# Sequence changes in a minibinder against ribonuclease VapC

The target is ribonuclease VapC from Thermoproteota.

Target sequence: MQEAVIDTNVLVYDTFSDSIYHEQAARLLDSLDAWVIPLIVIYELVWFLRGFSLEARIVREKVLDYAGDERAVIACEGVEGVRWALNTLVEEGASVARFNDKVVLSVAARRGVPLATFDARLRKQAERVGIDVLPERL

Starting binder sequence: QLSVYDEDNPSRGGRPTLSLKTAIEILEQAIAEAEAAGDDAELAELLGMSDLLKKVIAELRVLQAQ

Backbone model:
Amino acid sequence: MQEAVIDTNVLVYDTFSDSIYHEQAARLLDSLDAWVIPLIVIYELVWFLRGFSLEARIVREKVLDYAGDERAVIACEGVEGVRWALNTLVEEGASVARFNDKVVLSVAARRGVPLATFDARLRKQAERVGIDVLPERL
Amino acid sequence: QLSVYDEDNPSRGGRPTLSLKTAIEILEQAIAEAEAAGDDAELAELLGMSDLLKKVIAELRVLQAQ
């Protein structure tokens, strides 16, 4: 069984056929048996699609293509995940704007599964704390 | 309204895909309509979202151009 935590950009690249990593994102999602989707990623996808002034019906359809898939496992972190993310921000001296990335990372850390992301900075951070990243190469 | 779905390029897994180009056009049309209607609150919101999205959209497009 192959599972990974899915970062928002993987879903964004899979959504947009004319995006640079579309084929890589699509292949990655298709290769997994489980998509561990942090709830904050669902919120980010909704806000990203809203930014194009798309109709709510279209946003619903696309978001549910992922959240409603039989492979989807929605992950909600409690206070321990939030604390981990905030501590990581403080220890790194990171901008608070990076909080969501740390929540996503916390889900991967607590579950002991790889993190799927195309964000180079987050990939480096995941590797530094011992979390495998997917795809292995960009 | 333009259809944002890219019917010519479904994903390999068969998931419906959207066109980023068309999504940008839809946003540009929404901005133009708010401007024409004099809806200053809507225009400010759309322009704020456009500024936020510009970096992400440019990164996606820049990587394709490379």

All structures and outcomes here are computed rather than measured, with each change judged from a prediction of the complex.

## 1. What does Arg12Pro do in the binder's N-terminal loop?

Result: The candidate ranks about level with the start, which remains the best design so far. Arg12 forms a salt bridge with target Glu23, whereas proline rests against target Ala26. The salt bridge appears dispensable, or perhaps the nonpolar contact compensates.

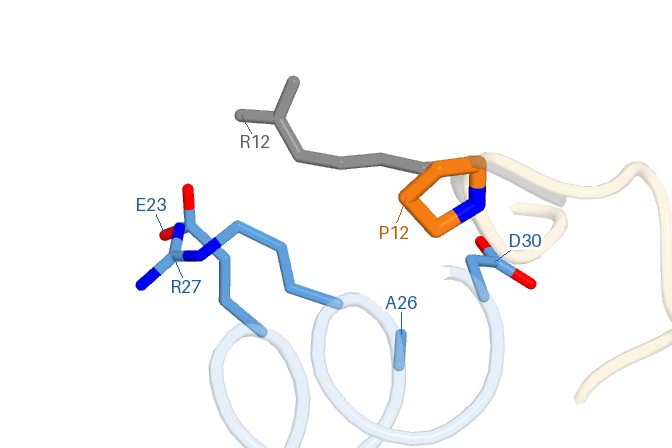
Arg12Pro, with the old side chain gray, the new one orange, and target Glu23, Ala26, Arg27 and Asp30 blue. In every panel, a dashed line is a polar contact in that particular model; only those that persist from model to model count as bonds in the text.

## 2. How does Ile57Phe fare in the third helix?

Result: Predicted affinity hardly moves, and Ile57 stays. Isoleucine touches target Phe52, while the larger ring reaches Val12 and Phe48 instead. Binder Leu63 loses target Ile20 and Tyr21, and binder Gln64 also loses Ile20, so gains and losses may cancel.

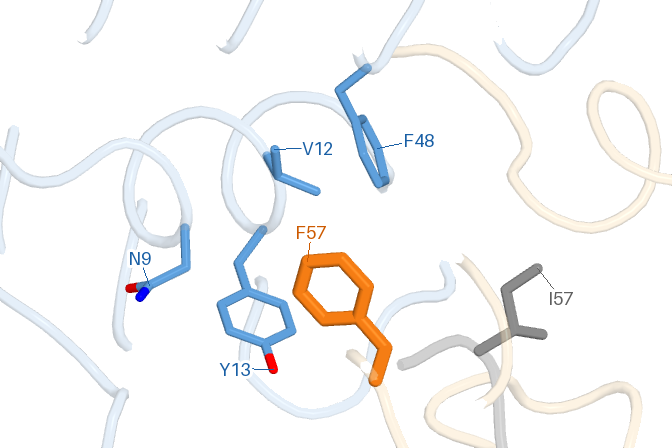
Ile57Phe near target Asn9, Val12, Tyr13 and Phe48, with the old binder laid onto the new pose.

## 3. What follows from pairing Leu18Pro with Val56Ala?

Result: The modelled interface deteriorates sharply, and both changes are dropped. In the binder's loop, Leu18 makes backbone hydrogen bonds with target Thr15 and Ser17 and nestles against Thr15, Phe16 and Lys62. Binder Val56, in the third helix, touches target Phe48.

The candidate cannot be placed reliably, so its contacts are unknown. Proline lacks a backbone NH and could disrupt the pairing, but alanine's shorter reach may also contribute.

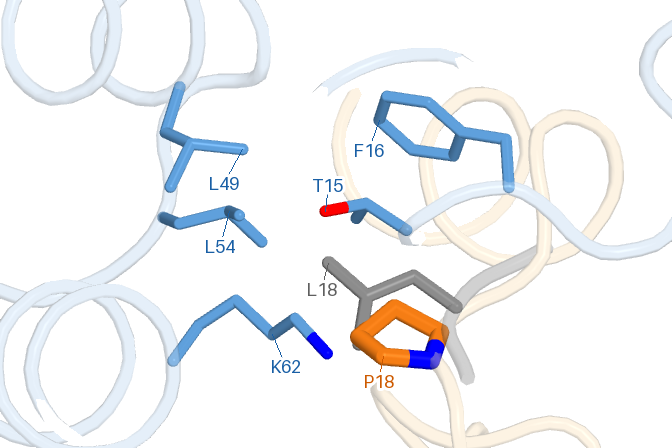
Leu18Pro beside target Thr15, Phe16, Leu49, Leu54 and Lys62.

## 4. Where do Leu27Gln and Leu63Ile place the design?

Result: It ranks about the same, and neither change is kept. In the first helix, Gln27 preserves leucine's contact with target Phe52, and its amide allows a hydrogen bond to Ser53. In the third, Ile63 gives up leucine's contacts with target Ile20 and Tyr21, possibly offsetting that bond.

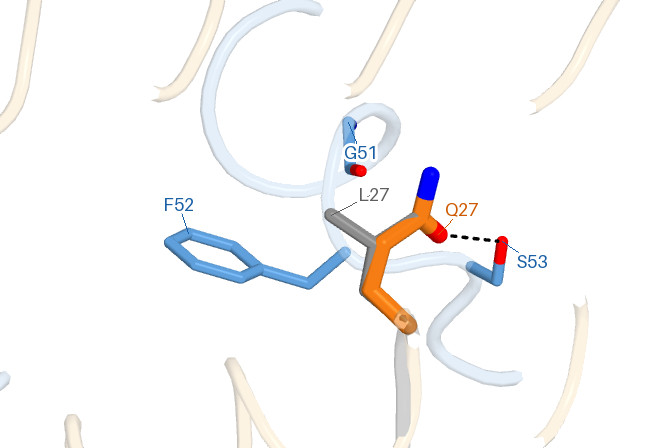
Leu27Gln beside target Gly51, Phe52 and Ser53.

## 5. And what about Leu27Phe?

Result: The change is predicted to be tolerated, without benefit, so Leu27 stays. Both side chains lie against target Phe52. Since glutamine does too, this contact seems to have no strict chemical requirement.

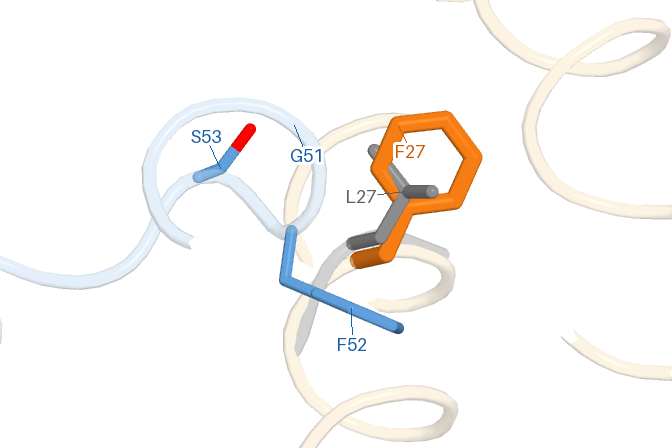
Leu27Phe beside target Gly51, Phe52 and Ser53.

## 6. What happens when Ser11Lys adds a positive charge to the loop?

Result: The ranking is essentially unchanged, and Ser11 is retained. Serine only grazes target Asp14, His22 and Ala26. Lysine finds no lasting partner, which may be why its charge counts for little.

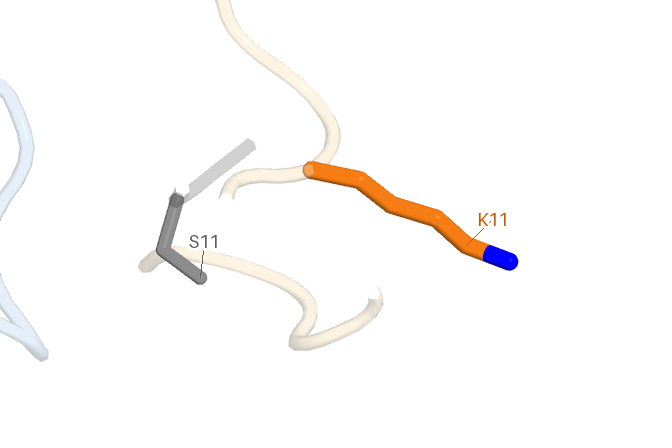
Ser11Lys, with the old binder laid onto the new pose and no target residue near enough to draw.

## 7. How does the interface respond to Leu18Gly with Leu46Asn?

Result: Predicted affinity is lower, and the pair is discarded. Gly18 keeps the backbone hydrogen bonds to target Thr15 and Ser17 but loses leucine's packing against Thr15, Phe16 and Lys62. In the binder's second helix, Leu46 merely brushes target Ser53, and asparagine makes no persistent contact.

The binder also shifts, losing hydrogen bonds from its Tyr5 and Asp6 to target Glu61 and Ser17, respectively. The missing side chain at position 18 is the likelier cause, although neither change is tested alone.

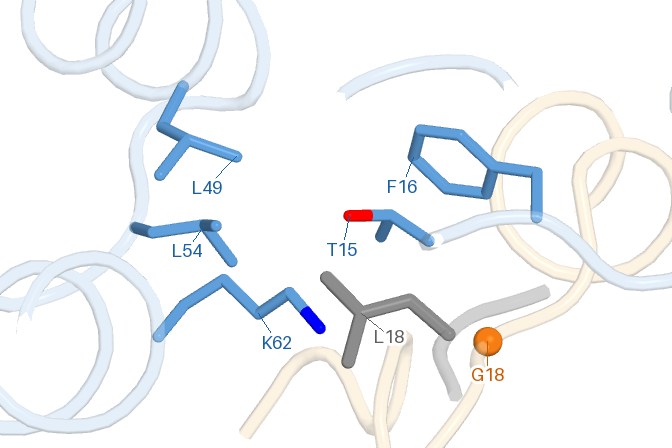
Leu18Gly beside target Thr15, Phe16, Leu49, Leu54 and Lys62.

## 8. What does Val4Tyr do near the binder's N-terminus?

Result: The modelled interface neither improves nor deteriorates appreciably, so Val4 stays. Valine and tyrosine both lean on target Leu54 and Ile58, suggesting that a small nonpolar side chain is enough for this patch.

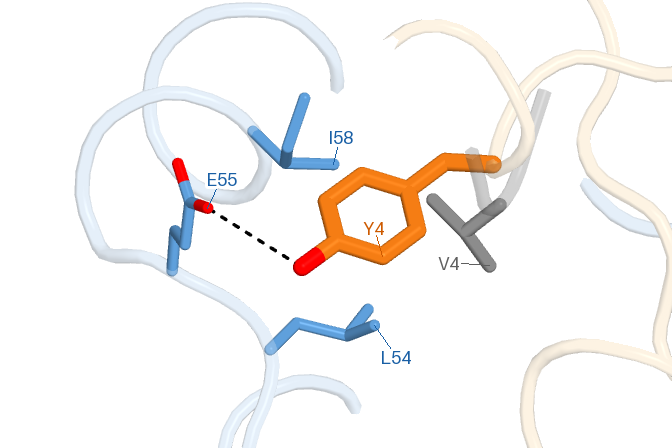
Val4Tyr beside target Leu54, Glu55 and Ile58.

## 9. What is the effect of Arg15Leu together with Leu18Glu?

Result: The pair is predicted to be severely damaging and is set aside. Binder Arg15 forms salt bridges from the loop to target Asp14 and Asp30, though it also lies near the like-charged Arg71. Leucine cannot make those bridges, and Glu18 would bring a charge to leucine's largely nonpolar seat by target Phe16. Either could be costly, but the prediction yields no dependable arrangement in which to check.

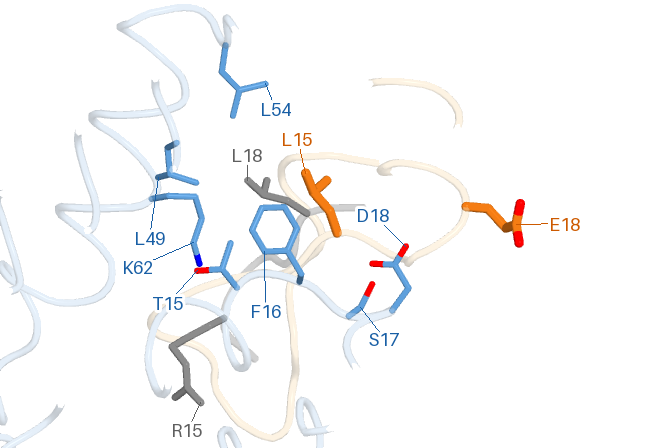
Arg15Leu and Leu18Glu laid onto the earlier design's pose, with target Thr15, Phe16, Ser17, Asp18, Leu49, Leu54 and Lys62.

## 10. How does Leu60Tyr fare in the third helix?

Result: The modelled interface improves greatly, and this candidate becomes the best design so far. Leu60 touches target Tyr13, whereas tyrosine lies against Asp18, in the target loop already held by binder Leu20 and Lys21. A ring with a polar edge may suit that surface better than leucine does.

Elsewhere, binder Tyr5 gains packing against target Glu61, and binder Arg12 against His22 and Ala26, while other contacts lapse, including the hydrogen bond from binder Gly13 to target Asp30. The gain belongs to this single change, though part of it may be indirect.

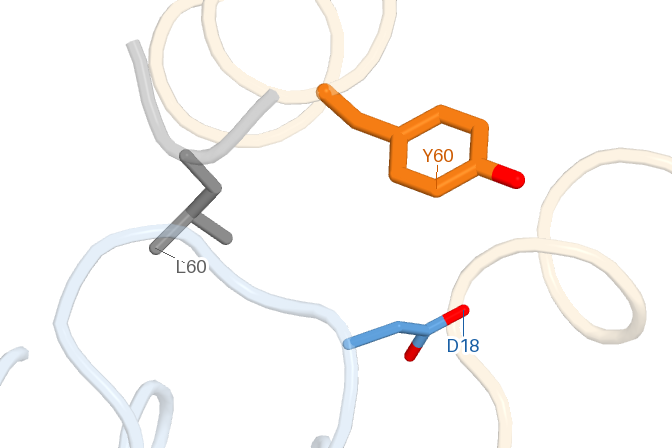
Leu60Tyr beside target Asp18, with the old binder laid onto the new pose.

## 11. With Tyr60 in place, what does Lys54Arg do?

Result: Predicted affinity is about the same, and Lys54 stays. Neither side chain at this third-helix position engages the target consistently, so the interface probably feels little of the exchange.

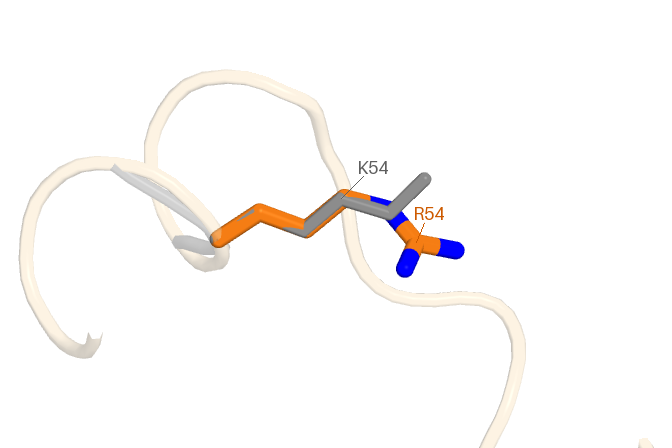
Lys54Arg, with no target residue near enough to draw.

## 12. Where does Leu53Met with Tyr60His rank?

Result: It roughly ties with the best design so far and is not adopted. In the third helix, Met53 covers target Phe48, Gly51 and Phe52 as leucine does. His60 keeps tyrosine's contact with target Asp18 and adds a hydrogen bond to its backbone, consistent with a polar ring suiting this position.

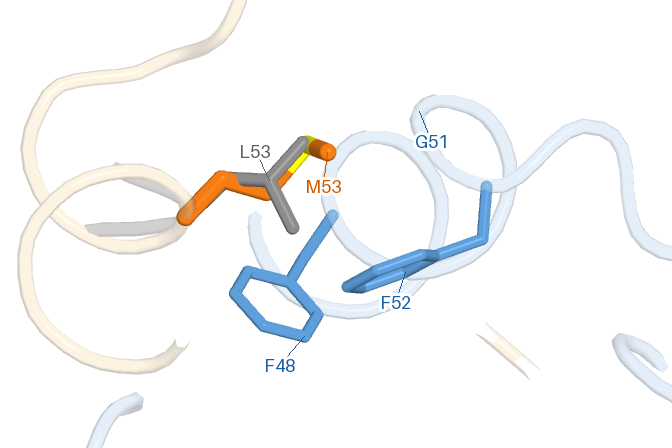
Leu53Met beside target Phe48, Gly51 and Phe52.

## 13. What comes of combining Ser3Asn and Arg12Pro?

Result: The candidate ranks higher and becomes the best design so far, carrying both loop changes forward. Position 3 has no stable target contact before or after. Pro12 keeps arginine's contact with target Ala26 but gives up His22 and the Glu23 salt bridge. Binder Gly13 regains its backbone hydrogen bond to target Asp30, and binder Thr17 again touches target Ser17.

Proline may stiffen the loop in a useful shape. Yet Arg12Pro alone is neutral in the starting design, so the gain could depend on Asn3 or on the presence of Tyr60.

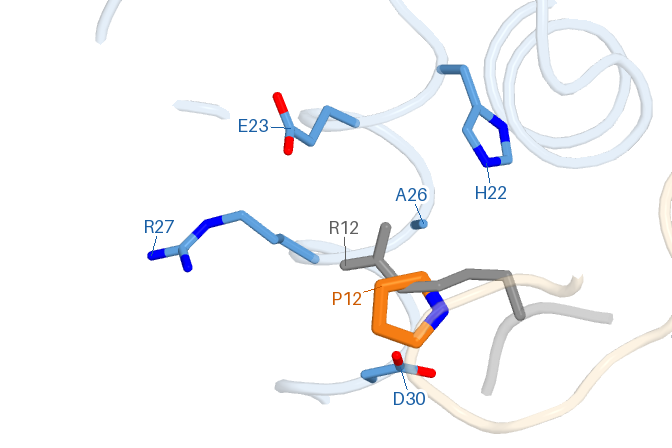
Arg12Pro beside target His22, Glu23, Ala26, Arg27 and Asp30.

## 14. What happens with Leu18Phe?

Result: The ring is predicted to be tolerated but brings no advantage, so Leu18 stays. Phenylalanine preserves the backbone hydrogen bonds and the contacts with target Thr15, Phe16, Ile58 and Lys62, and extends to Leu49 and Leu54. Leucine may already fill enough of this hydrophobic site.

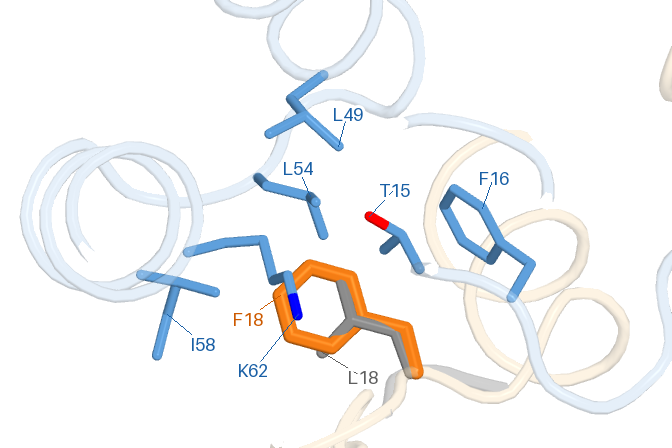
Leu18Phe among target Thr15, Phe16, Leu49, Leu54, Ile58 and Lys62.

## 15. How do Thr17Ser and Leu53Gln fare together?

Result: The ranking holds steady, and neither is kept. At binder loop position 17, serine touches target Ser17 just as threonine does. Binder Gln53 retains leucine's contacts with target Phe48, Gly51 and Phe52 and adds a hydrogen bond to the Gly51 backbone.

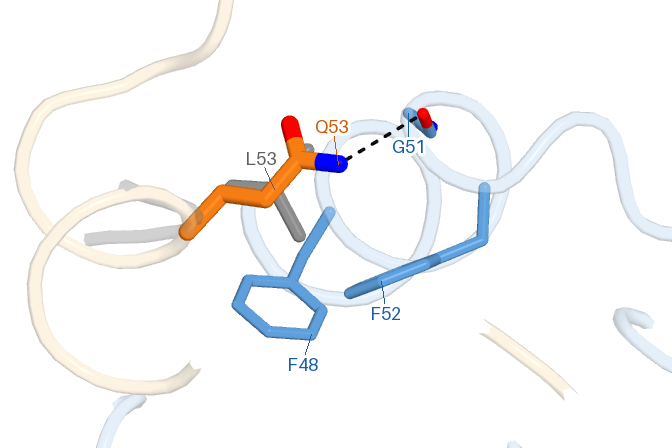
Leu53Gln beside target Phe48, Gly51 and Phe52.

## 16. What if Leu53Gln comes with Gln64Glu?

Result: The modelled interface is about as good as before, and the pair is not carried forward. Gln53 again adds its bond to target Gly51 while preserving leucine's contacts. Near the end of the binder's third helix, neither Gln64 nor Glu64 holds the target in this design, so the new charge probably matters little.

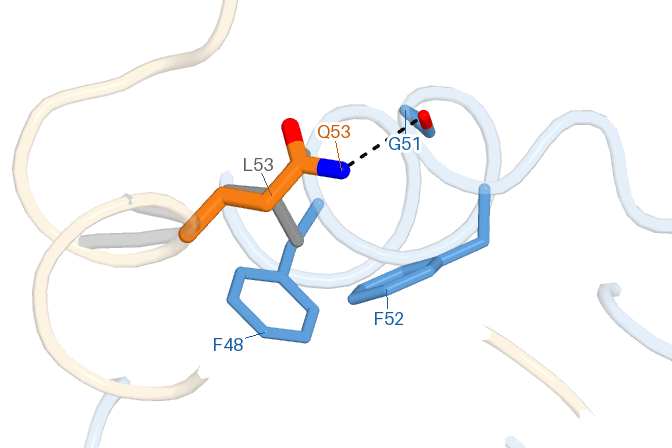
Leu53Gln with target Phe48, Gly51 and Phe52.

## 17. And what does Leu53Gln do alone?

Result: Predicted affinity is essentially unchanged, and Leu53 stays. The same packing and Gly51 hydrogen bond appear, along with a salt bridge between binder Glu42 and target Arg50. The new bonds may only repay the cost of taking a polar amide out of water.

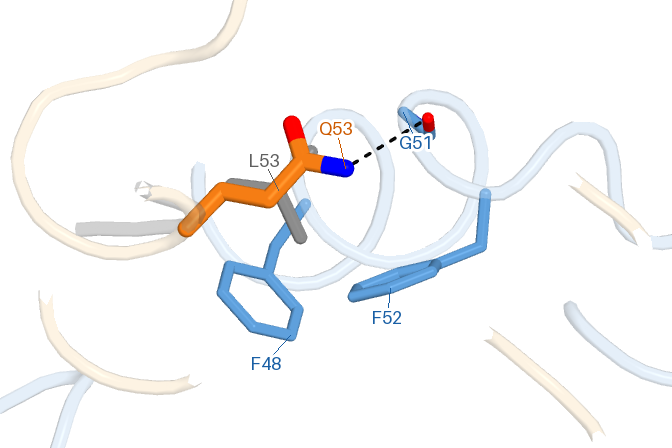
Leu53Gln next to target Phe48, Gly51 and Phe52.

## What does this target want from a binder?

The best design overall is candidate 13, which carries Ser3Asn, Arg12Pro and Leu60Tyr. It ranks far above the start, and its interface is predicted with confidence.

Final binder sequence: QLNVYDEDNPSPGGRPTLSLKTAIEILEQAIAEAEAAGDDAELAELLGMSDLLKKVIAEYRVLQAQ

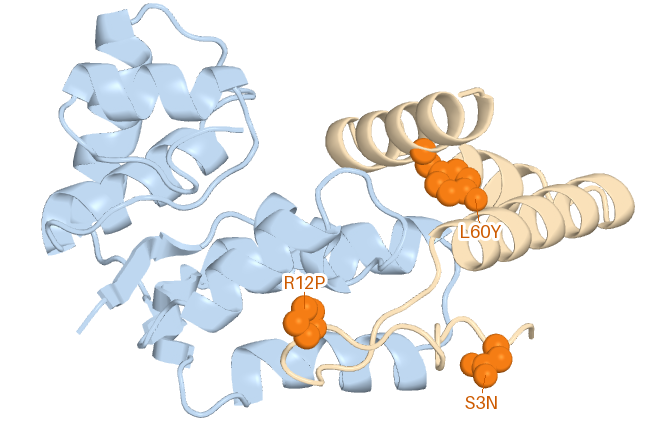
The final complex, with the target pale blue, the binder pale orange, and side chains that differ from the start as orange spheres.

The predictions favor a binder loop that pairs its backbone with target Thr15 and Ser17 and places a sizeable hydrophobic side chain, leucine or phenylalanine, at position 18. In the same loop, Arg15 bridges to target Asp14 and Asp30, though its contribution is never isolated. Pro12 and Asn3 are favored as a pair alongside Tyr60.

At binder position 60, the predictions favor a polar ring against target Asp18. Tyrosine gives the only gain traceable to a single change, and histidine, tested with Met53, does about as well.

Binder Leu20, Ala23, Leu27, Leu52, Leu53, Val56 and Ile57 cover the target's hydrophobic patch around Phe48 and Phe52. Positions 27 and 53 appear to need mainly enough side chain to reach it, since both accept glutamine.

The changes to avoid are proline, glycine or glutamate at position 18, with the caution that each is tested alongside a second change. Extra bulk at positions 4, 18, 27 or 57, or an added hydrogen bond at 53, leaves predicted affinity about where it is.